# Designing a nanobody against a Spirosoma transcription-repair coupling factor

The target is transcription-repair coupling factor from Spirosoma, possibly a single domain of it: MFVHTVFFWLRHPESQDDHQALRAGLEGLKSITDITTAYVGTPAETRRPVIDHSYDFALTLVFADKAAHDAYQVHPGHLAFVDKCSHLWERVQIYDAVS

The starting nanobody, numbered sequentially along its chain, is: QVQLVESGGGLVQAGGSLKVSCAASGRSISEYSMAWFRQAPGKEREFVSGIYRLGGTLYADSVKGRFTISRDNTKNTVSLQMDSLKPEDTAVYYCAAIPPYLLNIYEPEDYDYWGQGTQVTVSS

Folding the sequences together gives this model.
């Protein structure tokens, strides 16, 4: 399994329109067939010093292997997401893990 | 495939302004996300600013509010307007291009295409 986790910080976190636009873009990614499992979320209601809740969205994508992840990266739907949504965020952080 | 040539560097007094430009040839910059990196003597190359294919922009915290990245696909150029310059901004400035589908444009190791750099020197 290859797990691709992405955290997004909106440029304007107070904007409901921007929040809705990024959510719609992230939900649209789920239709890409290389993905085994997908979750789109926001910070949970947990507050400990070790918990970073400063991001606005979390995207968790599970792939069968690295090759499926790499196919997703170049997929036209992924490029369309970046084209449509990249103006919405000011910061992105990625964590990739294997099991 | 794409060739990048920076220009516009020079010597400027602290508090001054300077604009550096990156001319691309061989391919259109409309096919890339673009970024500026800088390298001061004895330091690692660091991210300054980036611009996604369709206009999203990113800035390092150290330059936010002072620097403005822009692209002109018609002229095939990327520019960095640098205002309120500080001696700490002294570096060689490099233009770079990366595939447009990548979300993270901060990492110099991900970039395939680089210019040769232009020197910016800010005197106090």
């Amino acid at each position: 399994m290859f797990v691709h986790t992405v955290f997004f910080w909106l440029r304007h976190p107070e904007s409901q329109d921007d929040h809705q636009a990024l959510r719609a873009g992230l939900e649209g990614l789920k239709s890409i067939t290389d993905i085994t499992t997908a979750y789109v979320g926001t910070p949970a209601e947990t507050r400990r010093p070790v918990i970073d809740h400063s991001y606005d969205f979390a995207l968790t994508l599970v792939f069968a292997d690295k090759a499926a992840h790499d196919a997703y990266q170049v997929h036209p739907g992924h490029l369309a997401f970046v084209d449509k949504c990249s103006h919405l965020w000011e910061r992105v952080q990625i964590y990739d893990a294997v099991s | 495939q794409v060739q990048l040539v920076e220009s516009g560097g020079g010597l400027v007094q602290a508090g001054g302004s300077l604009k550096v430009s990156c001319a691309a040839s061989g391919r259109s910059i409309s096919e890339y996300s673009m970024a500026w990196f800088r390298q001061a003597p004895g330091k690692e190359r660091e991210f300054v600013s980036g611009i996604y294919r369709l206009g999203g922009t990113l800035y390092a915290d150290s330059v936010k509010g002072r620097f403005t990245i822009s692209r002109d696909n018609t002229k095939n150029t990327v520019s960095l307007q640098m205002d309120s310059l500080k001696p700490e901004d002294t570096a060689v400035y490099y233009c770079a291009a990366i595939p447009p589908y990548l979300l993270n444009i901060y990492e110099p190791e991900d970039y395939d295409y680089w210019g040769q750099g232009t020197q910016v020197t800010v005197s106090s």

All structures and outcomes here are model predictions, and none has been checked by experiment.

Trial 1. Replacing the binder's Tyr52 to Lys, in CDR2, ranks far lower than the starting design, which remains the incumbent (the best design so far). The tyrosine rests against the target's Val82, Ser86 and Trp89 and hydrogen-bonds to that tryptophan. With lysine, no reliable binding pose emerges. A flexible, charged chain is probably a poor substitute for a ring on this partly hydrophobic patch.

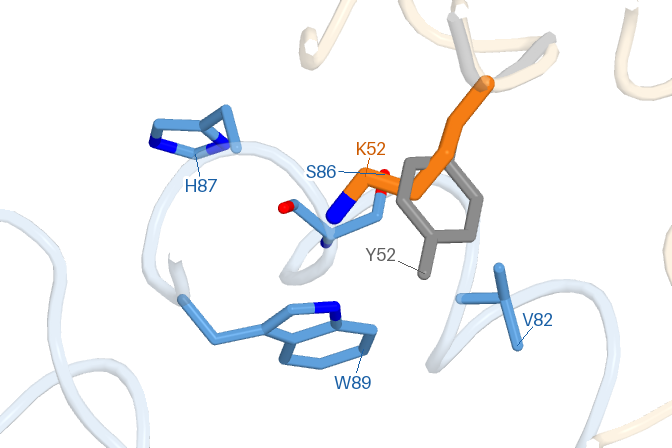
Tyr52 to Lys laid onto the earlier pose beside target Val82, Ser86, His87 and Trp89, with the old side chain gray, the new one orange and target residues blue. Each close-up shows one of several predicted models, with close polar atoms joined by dashes; the description keeps to bonds found in a majority of the models.

Trial 2. The binder's Leu103 to Met, in CDR3, leaves the ranking about level and is not kept. Both side chains nestle against the target's Val6, Phe8, Phe81 and Trp89, and the binder's Leu58 now also touches that tryptophan. This hydrophobic cluster seems to accept either nonaromatic chain of similar volume.

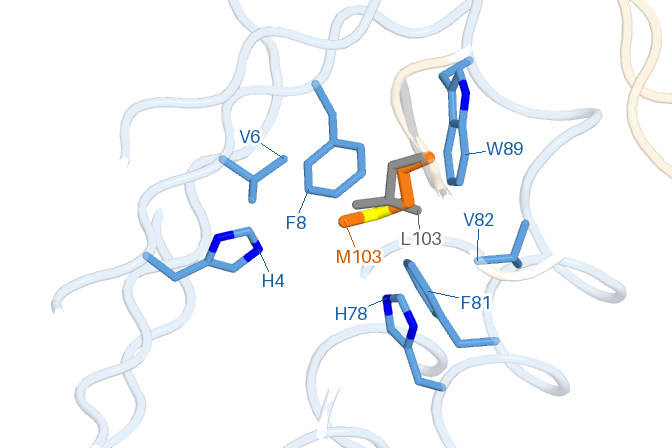
Leu103 to Met among target residues including Val6, Phe8, Phe81 and Trp89.

Trial 3. With the binder's Gly56 to Ser, in CDR2, the design comes out ahead in the prediction and becomes the incumbent. Glycine only grazes the target's helical Ser86 and His87, whereas serine hydrogen-bonds to the first and lies against the second. A small polar side chain plausibly fills spare room and finds a partner for its hydroxyl.

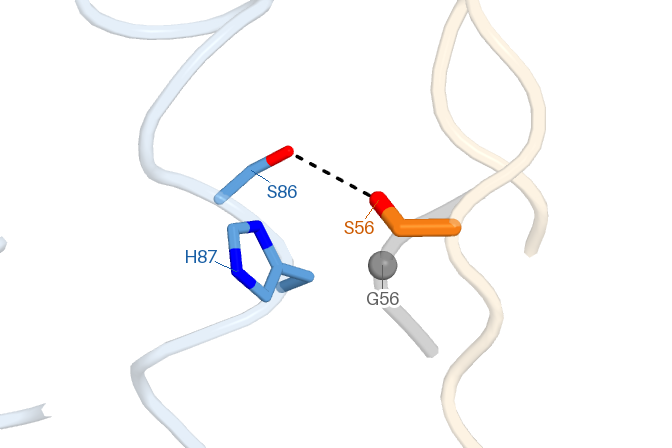
Gly56 to Ser beside target Ser86 and His87.

Trial 4. The binder's Tyr52 to Phe ranks lower and is set aside. The ring stays on the target's Val82 and Ser86 and adds Asp83, but without a hydroxyl it loses the hydrogen bond to Trp89. The pose shifts, bringing the binder's Leu54 onto target Leu79 and Ala80, with a backbone bond to Asp83. Meanwhile the binder's Arg53 loses its salt bridge to that aspartate, and its Ser56 leaves target Ser86 and His87. Here the losses apparently outweigh the gains.

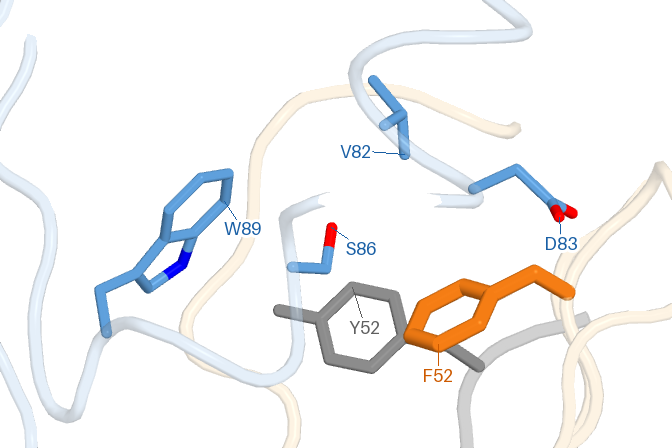
Tyr52 to Phe beside target Val82, Asp83, Ser86 and Trp89.

Trial 5. Two binder replacements in CDR2, Tyr52 to Phe and Leu58 to His, together fall far behind in the prediction, so the incumbent stands. In a shifted pose, the phenylalanine rests only on the target's Asp83, and position 58 moves from target Glu90 to His87. The binder's Arg53 salt bridge and Ser56 contacts vanish again. The steeper drop than in trial 4 suggests that histidine adds a cost, perhaps by drawing the ring away from target Val82 and Ser86.

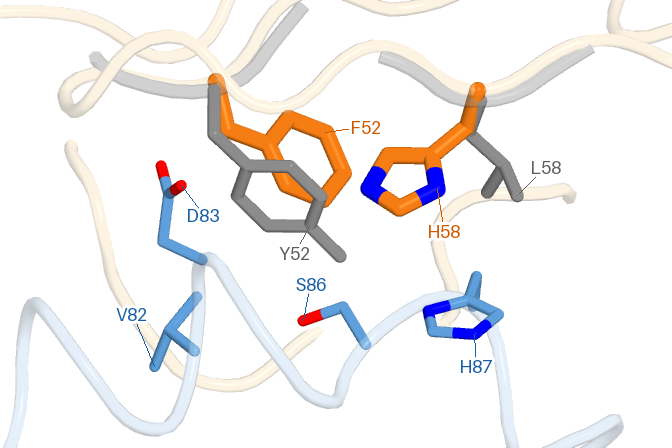
Tyr52 to Phe and Leu58 to His, with the old binder laid onto the new pose, near target Val82, Asp83, Ser86 and His87.

Trial 6. The binder's Tyr101 to Thr, in CDR3, is expected to hurt greatly and is dropped. The tyrosine lies across the target's helical Gln73 and Val74, while its backbone hydrogen-bonds to His78. The threonine variant has no dependable pose. Its short, branched side chain presumably cannot cover the same surface, which suggests that this ring is an anchor.

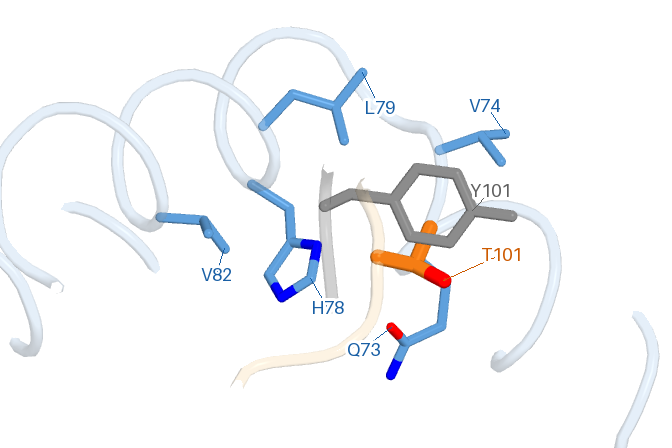
Tyr101 to Thr near target Gln73, Val74, His78, Leu79 and Val82.

Trial 7. Combining the binder's Leu58 to Tyr and Leu103 to Phe gives a design that ranks lower and is not retained. Tyr58 leaves the target's Glu90 and hydrogen-bonds to His87 and the backbone of Asp83 and Lys84. Phe103 keeps a backbone bond to target Trp89 but loses the leucine's packing against Val6, Phe8, Phe81, Trp89 and Val92. As the pose shifts, the binder's Tyr52 also gives up its original partners. The rigid ring at 103 may fit poorly, although neither replacement is tested alone.

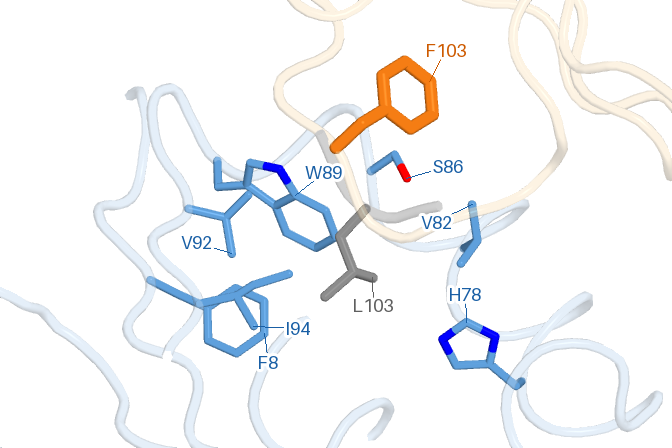
Leu103 to Phe among target residues including Phe8, Trp89, Val92 and Ile94.

Trial 8. On its own, the binder's Leu58 to His comes out behind the incumbent and is discarded. The histidine exchanges contact with the target's Glu90 for packing against Trp89 and a hydrogen bond to the Ser86 backbone. In CDR3, the binder's Tyr106 loses its bond to the backbone of target Val92. A new hydrogen bond need not be a net gain when another disappears elsewhere.

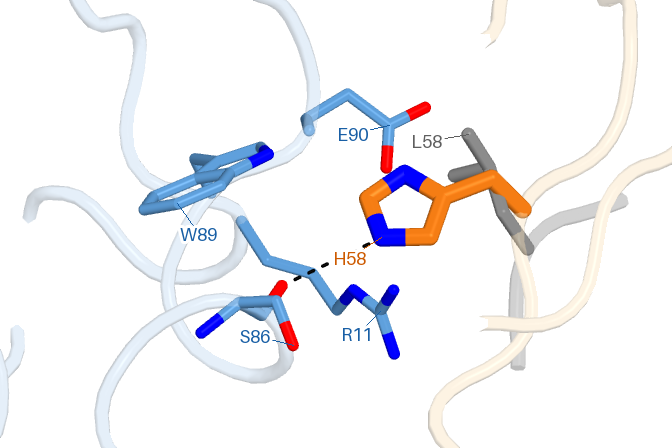
Leu58 to His near target Arg11, Ser86, Trp89 and Glu90.

Trial 9. The binder's Tyr52 to His with Leu58 to Glu ranks much lower, and neither is kept. The smaller, more polar ring at 52 touches only the target's Asp83. Glu58 hydrogen-bonds to target Ser86 and lies against His87, both of which the binder's Ser56 abandons. Target Arg11 loses its bond to the binder's Thr57 backbone and gains one to Tyr106. Making both positions more polar may cost useful packing, but their separate effects are unknown.

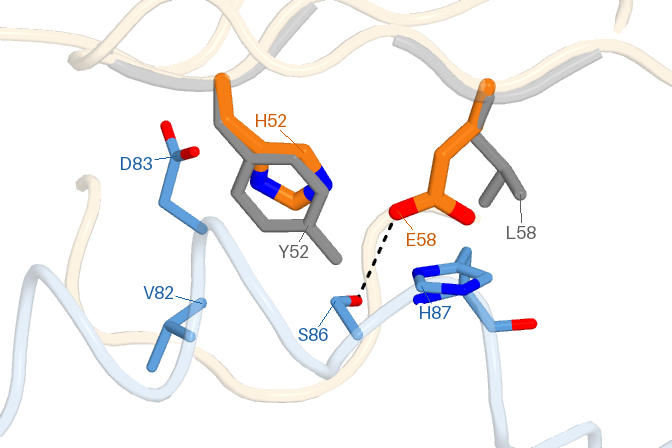
Tyr52 to His and Leu58 to Glu, with the old binder laid onto the new pose, near target Val82, Asp83, Ser86 and His87.

Trial 10. The binder's Arg53 to Thr, in CDR2, is expected to hurt, so arginine stays. It leans on the target's Leu79 and forms a salt bridge with Asp83, which threonine scarcely reaches. The pose shifts, and the binder's Tyr52 loses its bond to target Trp89 while its Ser56 loses Ser86 and His87. In this design, the arginine seems to hold CDR2 where those neighbors can make their contacts.

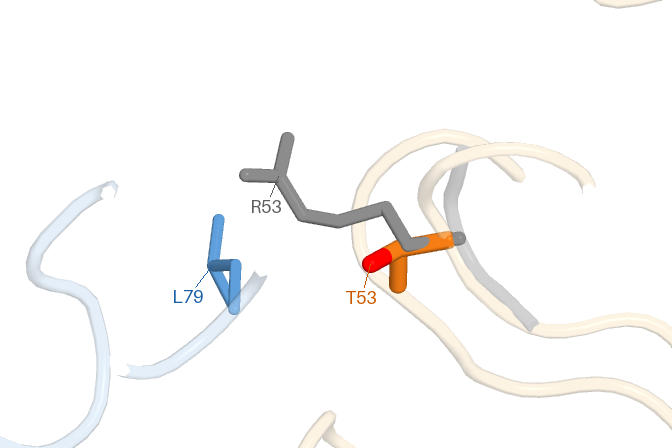
Arg53 to Thr, with the old binder laid onto the new pose, near target Leu79.

Trial 11. The binder's Arg53 to Val also ranks lower, leaving the incumbent in place. Valine merely brushes the target's Asp83, which now hydrogen-bonds to the backbone of the binder's Leu54, Gly55 and Ser56. The salt bridge is gone, along with the same Tyr52 and Ser56 contacts as in trial 10. The new backbone bonds apparently do not make up for them.

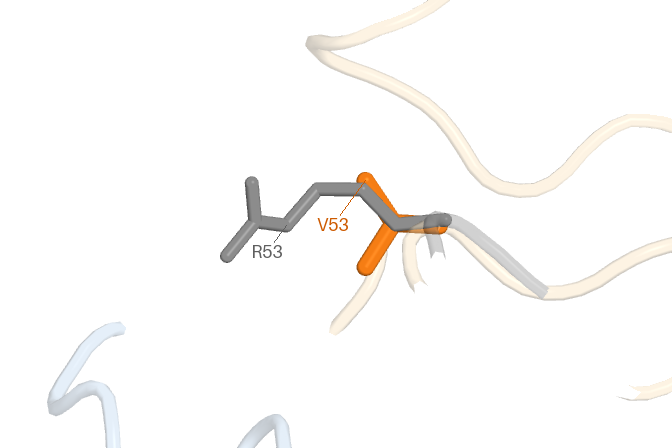
Arg53 to Val, with the old binder laid onto the new pose and no target residue close enough to draw.

Trial 12. Pairing the binder's Tyr52 to Phe with Leu102 to Ala, in CDR3, comes out far ahead in the prediction, and both enter the incumbent. Phe52 covers the target's Val82, Asp83 and Ser86. The binder's Leu54 meets target Ala80, and the backbone at 54 and 55 bonds to Asp83, while the Arg53 salt bridge and the earlier Ser56 contacts disappear. Since Phe52 alone ranks lower in trial 4, Ala102 makes the difference, at least alongside it. The contacts do not show why: leucine only skims target Gln73 and Val82, and alanine only Val82. Less bulk may let the loops settle better.

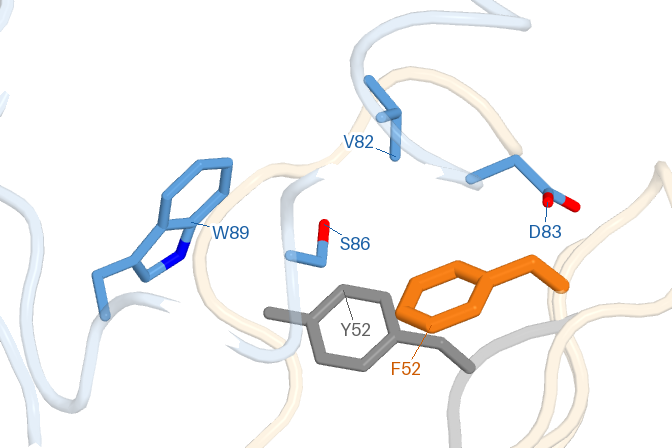
Tyr52 to Phe beside target Val82, Asp83, Ser86 and Trp89.

Trial 13. On this incumbent, the binder's Leu58 to His ranks far lower and is rejected. Leucine now sits against the target's His87, and histidine does the same, so the contacts do not explain the large drop. Together with trial 8, the result suggests that leucine suits this position better than a polar ring in either setting.

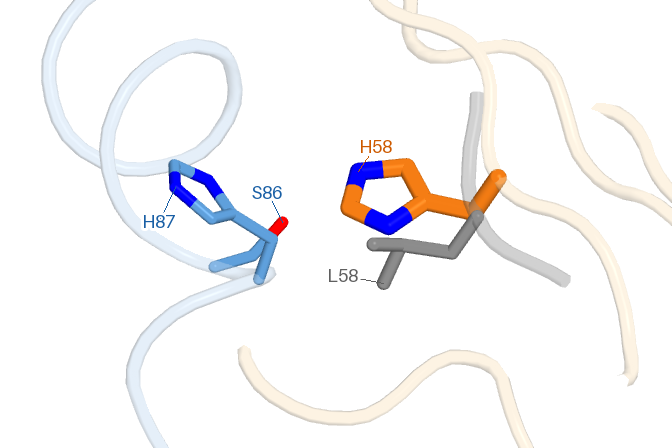
Leu58 to His beside target Ser86 and His87.

Trial 14. The binder's Ile105 to Leu, in CDR3, makes no appreciable difference to the ranking, and isoleucine stays. Neither side chain keeps a lasting contact with the target, so exchanging these hydrophobic isomers probably leaves the interface undisturbed.

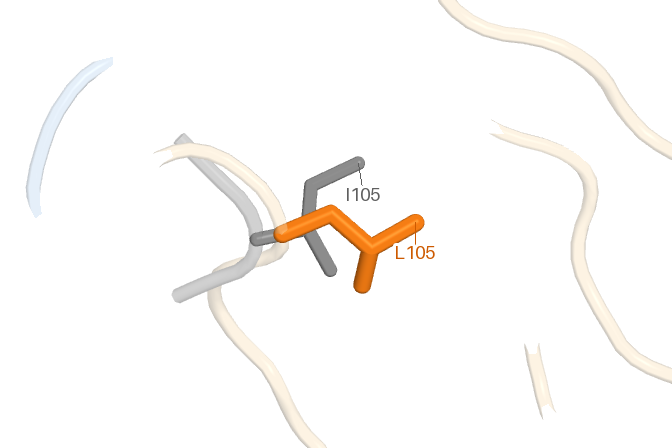
Ile105 to Leu, with no target residue close enough to draw.

Trial 15. The binder's Arg53 to Val, tried on the present incumbent, ranks higher and is carried forward. Arginine here only leans on the target's Leu79, and valine makes no persistent contact. The binder's Asn104 gains a hydrogen bond to the backbone of target Val92, while its Leu54 loses a backbone bond to Asp83. The reversal from trial 11 probably reflects context: the salt bridge and the neighboring contacts lost there are already gone, so removing arginine costs little.

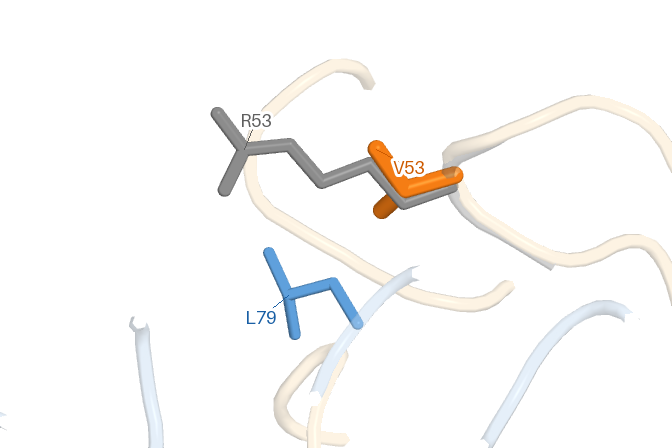
Arg53 to Val near target Leu79.

Trial 16. Together, the binder's Gly55 to Met in CDR2 and Asn104 to Glu in CDR3 are expected to hurt, and both are dropped. Methionine preserves the backbone bond to the target's Asp83 without adding side-chain contact, and the binder's Leu54 regains its own bond there. Glutamate still bonds to the backbone of target Val92 but no longer nestles against that residue. Lost glycine flexibility or a negative charge near target Glu90 could be responsible; this trial cannot separate them.

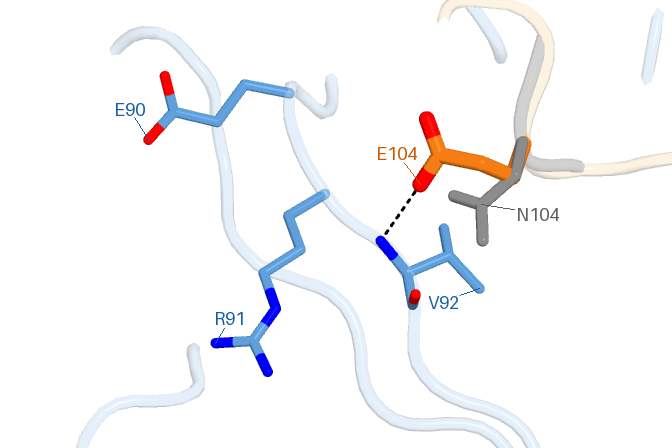
Asn104 to Glu near target Glu90, Arg91 and Val92.

Trial 17. After the binder's Glu107 to Ile, in CDR3, the design ranks about the same, and the incumbent is unchanged. Neither residue engages the target consistently, which probably explains why even trading a charge for a hydrophobic group matters so little.

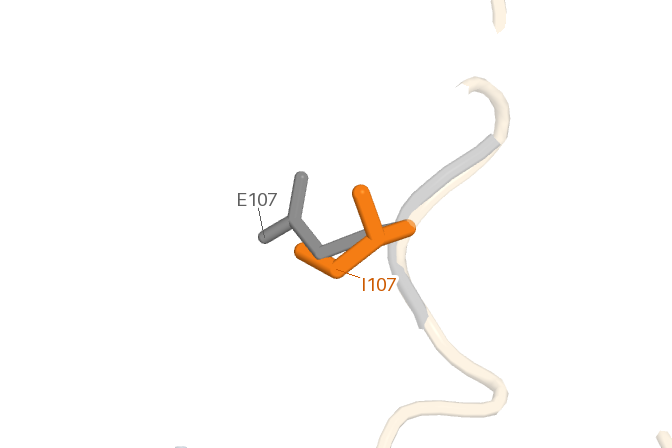
Glu107 to Ile, with no target residue close enough to draw.

Trial 18. The binder's Tyr32 to Phe, in CDR1, is expected neither to help nor to hurt and is not adopted. Neither ring stays in touch with the target, so the hydroxyl appears dispensable at the modelled interface.

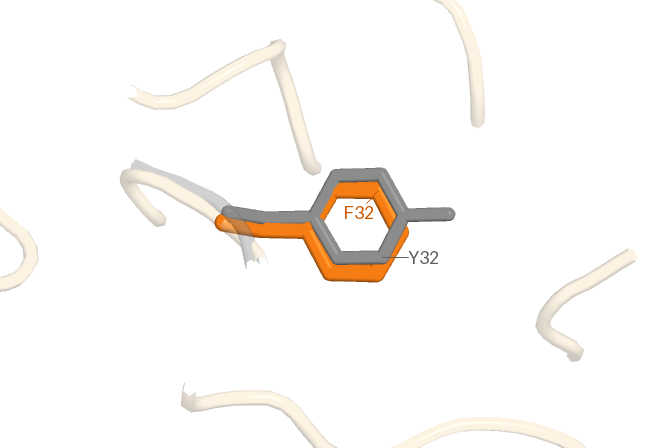
Tyr32 to Phe, with no target residue close enough to draw.

The best design overall is the incumbent from trial 15, carrying Tyr52 to Phe, Arg53 to Val, Gly56 to Ser and Leu102 to Ala. It ranks far higher than the start, and its interface is predicted with confidence.

Its sequence is: QVQLVESGGGLVQAGGSLKVSCAASGRSISEYSMAWFRQAPGKEREFVSGIFVLGSTLYADSVKGRFTISRDNTKNTVSLQMDSLKPEDTAVYYCAAIPPYALNIYEPEDYDYWGQGTQVTVSS

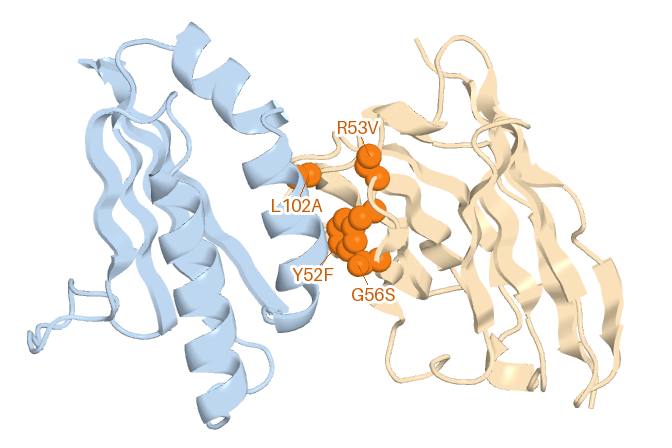
The whole final complex, with the target pale blue, the binder pale orange and the side chains that differ from the start as orange spheres.

The predictions favor a binder that covers the target's helical surface with CDR2 and reaches its hydrophobic strand residues with CDR3. In CDR2, they favor an aromatic ring at 52 over target Val82, Asp83 and Ser86, with phenylalanine preferred when paired with a small Ala102. The binder's Leu54 lies on target Ala80 and Asp83, and its Leu58 on Ser86 and His87. Its small Gly55 and Ser56 hydrogen-bond to target Asp83, and in this arrangement valine outranks arginine at 53.

In CDR3, the predictions favor a large ring at 101 over target Gln73 and Val74, and leucine at 103 against Phe8, Trp89 and Val92, with methionine comparable in the starting design. The binder's Pro100 rests on target Leu79, its Asn104 bonds to the Val92 backbone, and its Tyr106 bonds to Arg11.

The predictions argue against lysine at binder position 52, threonine at 101, histidine at 58, and short side chains at 53 while arginine still holds its salt bridge. Histidine at 52, tyrosine or glutamate at 58, methionine at 55, phenylalanine at 103 and glutamate at 104 are disfavored less certainly, since each appears only in a pair. The replacements tried at 32, 105 and 107 offer no predicted gain.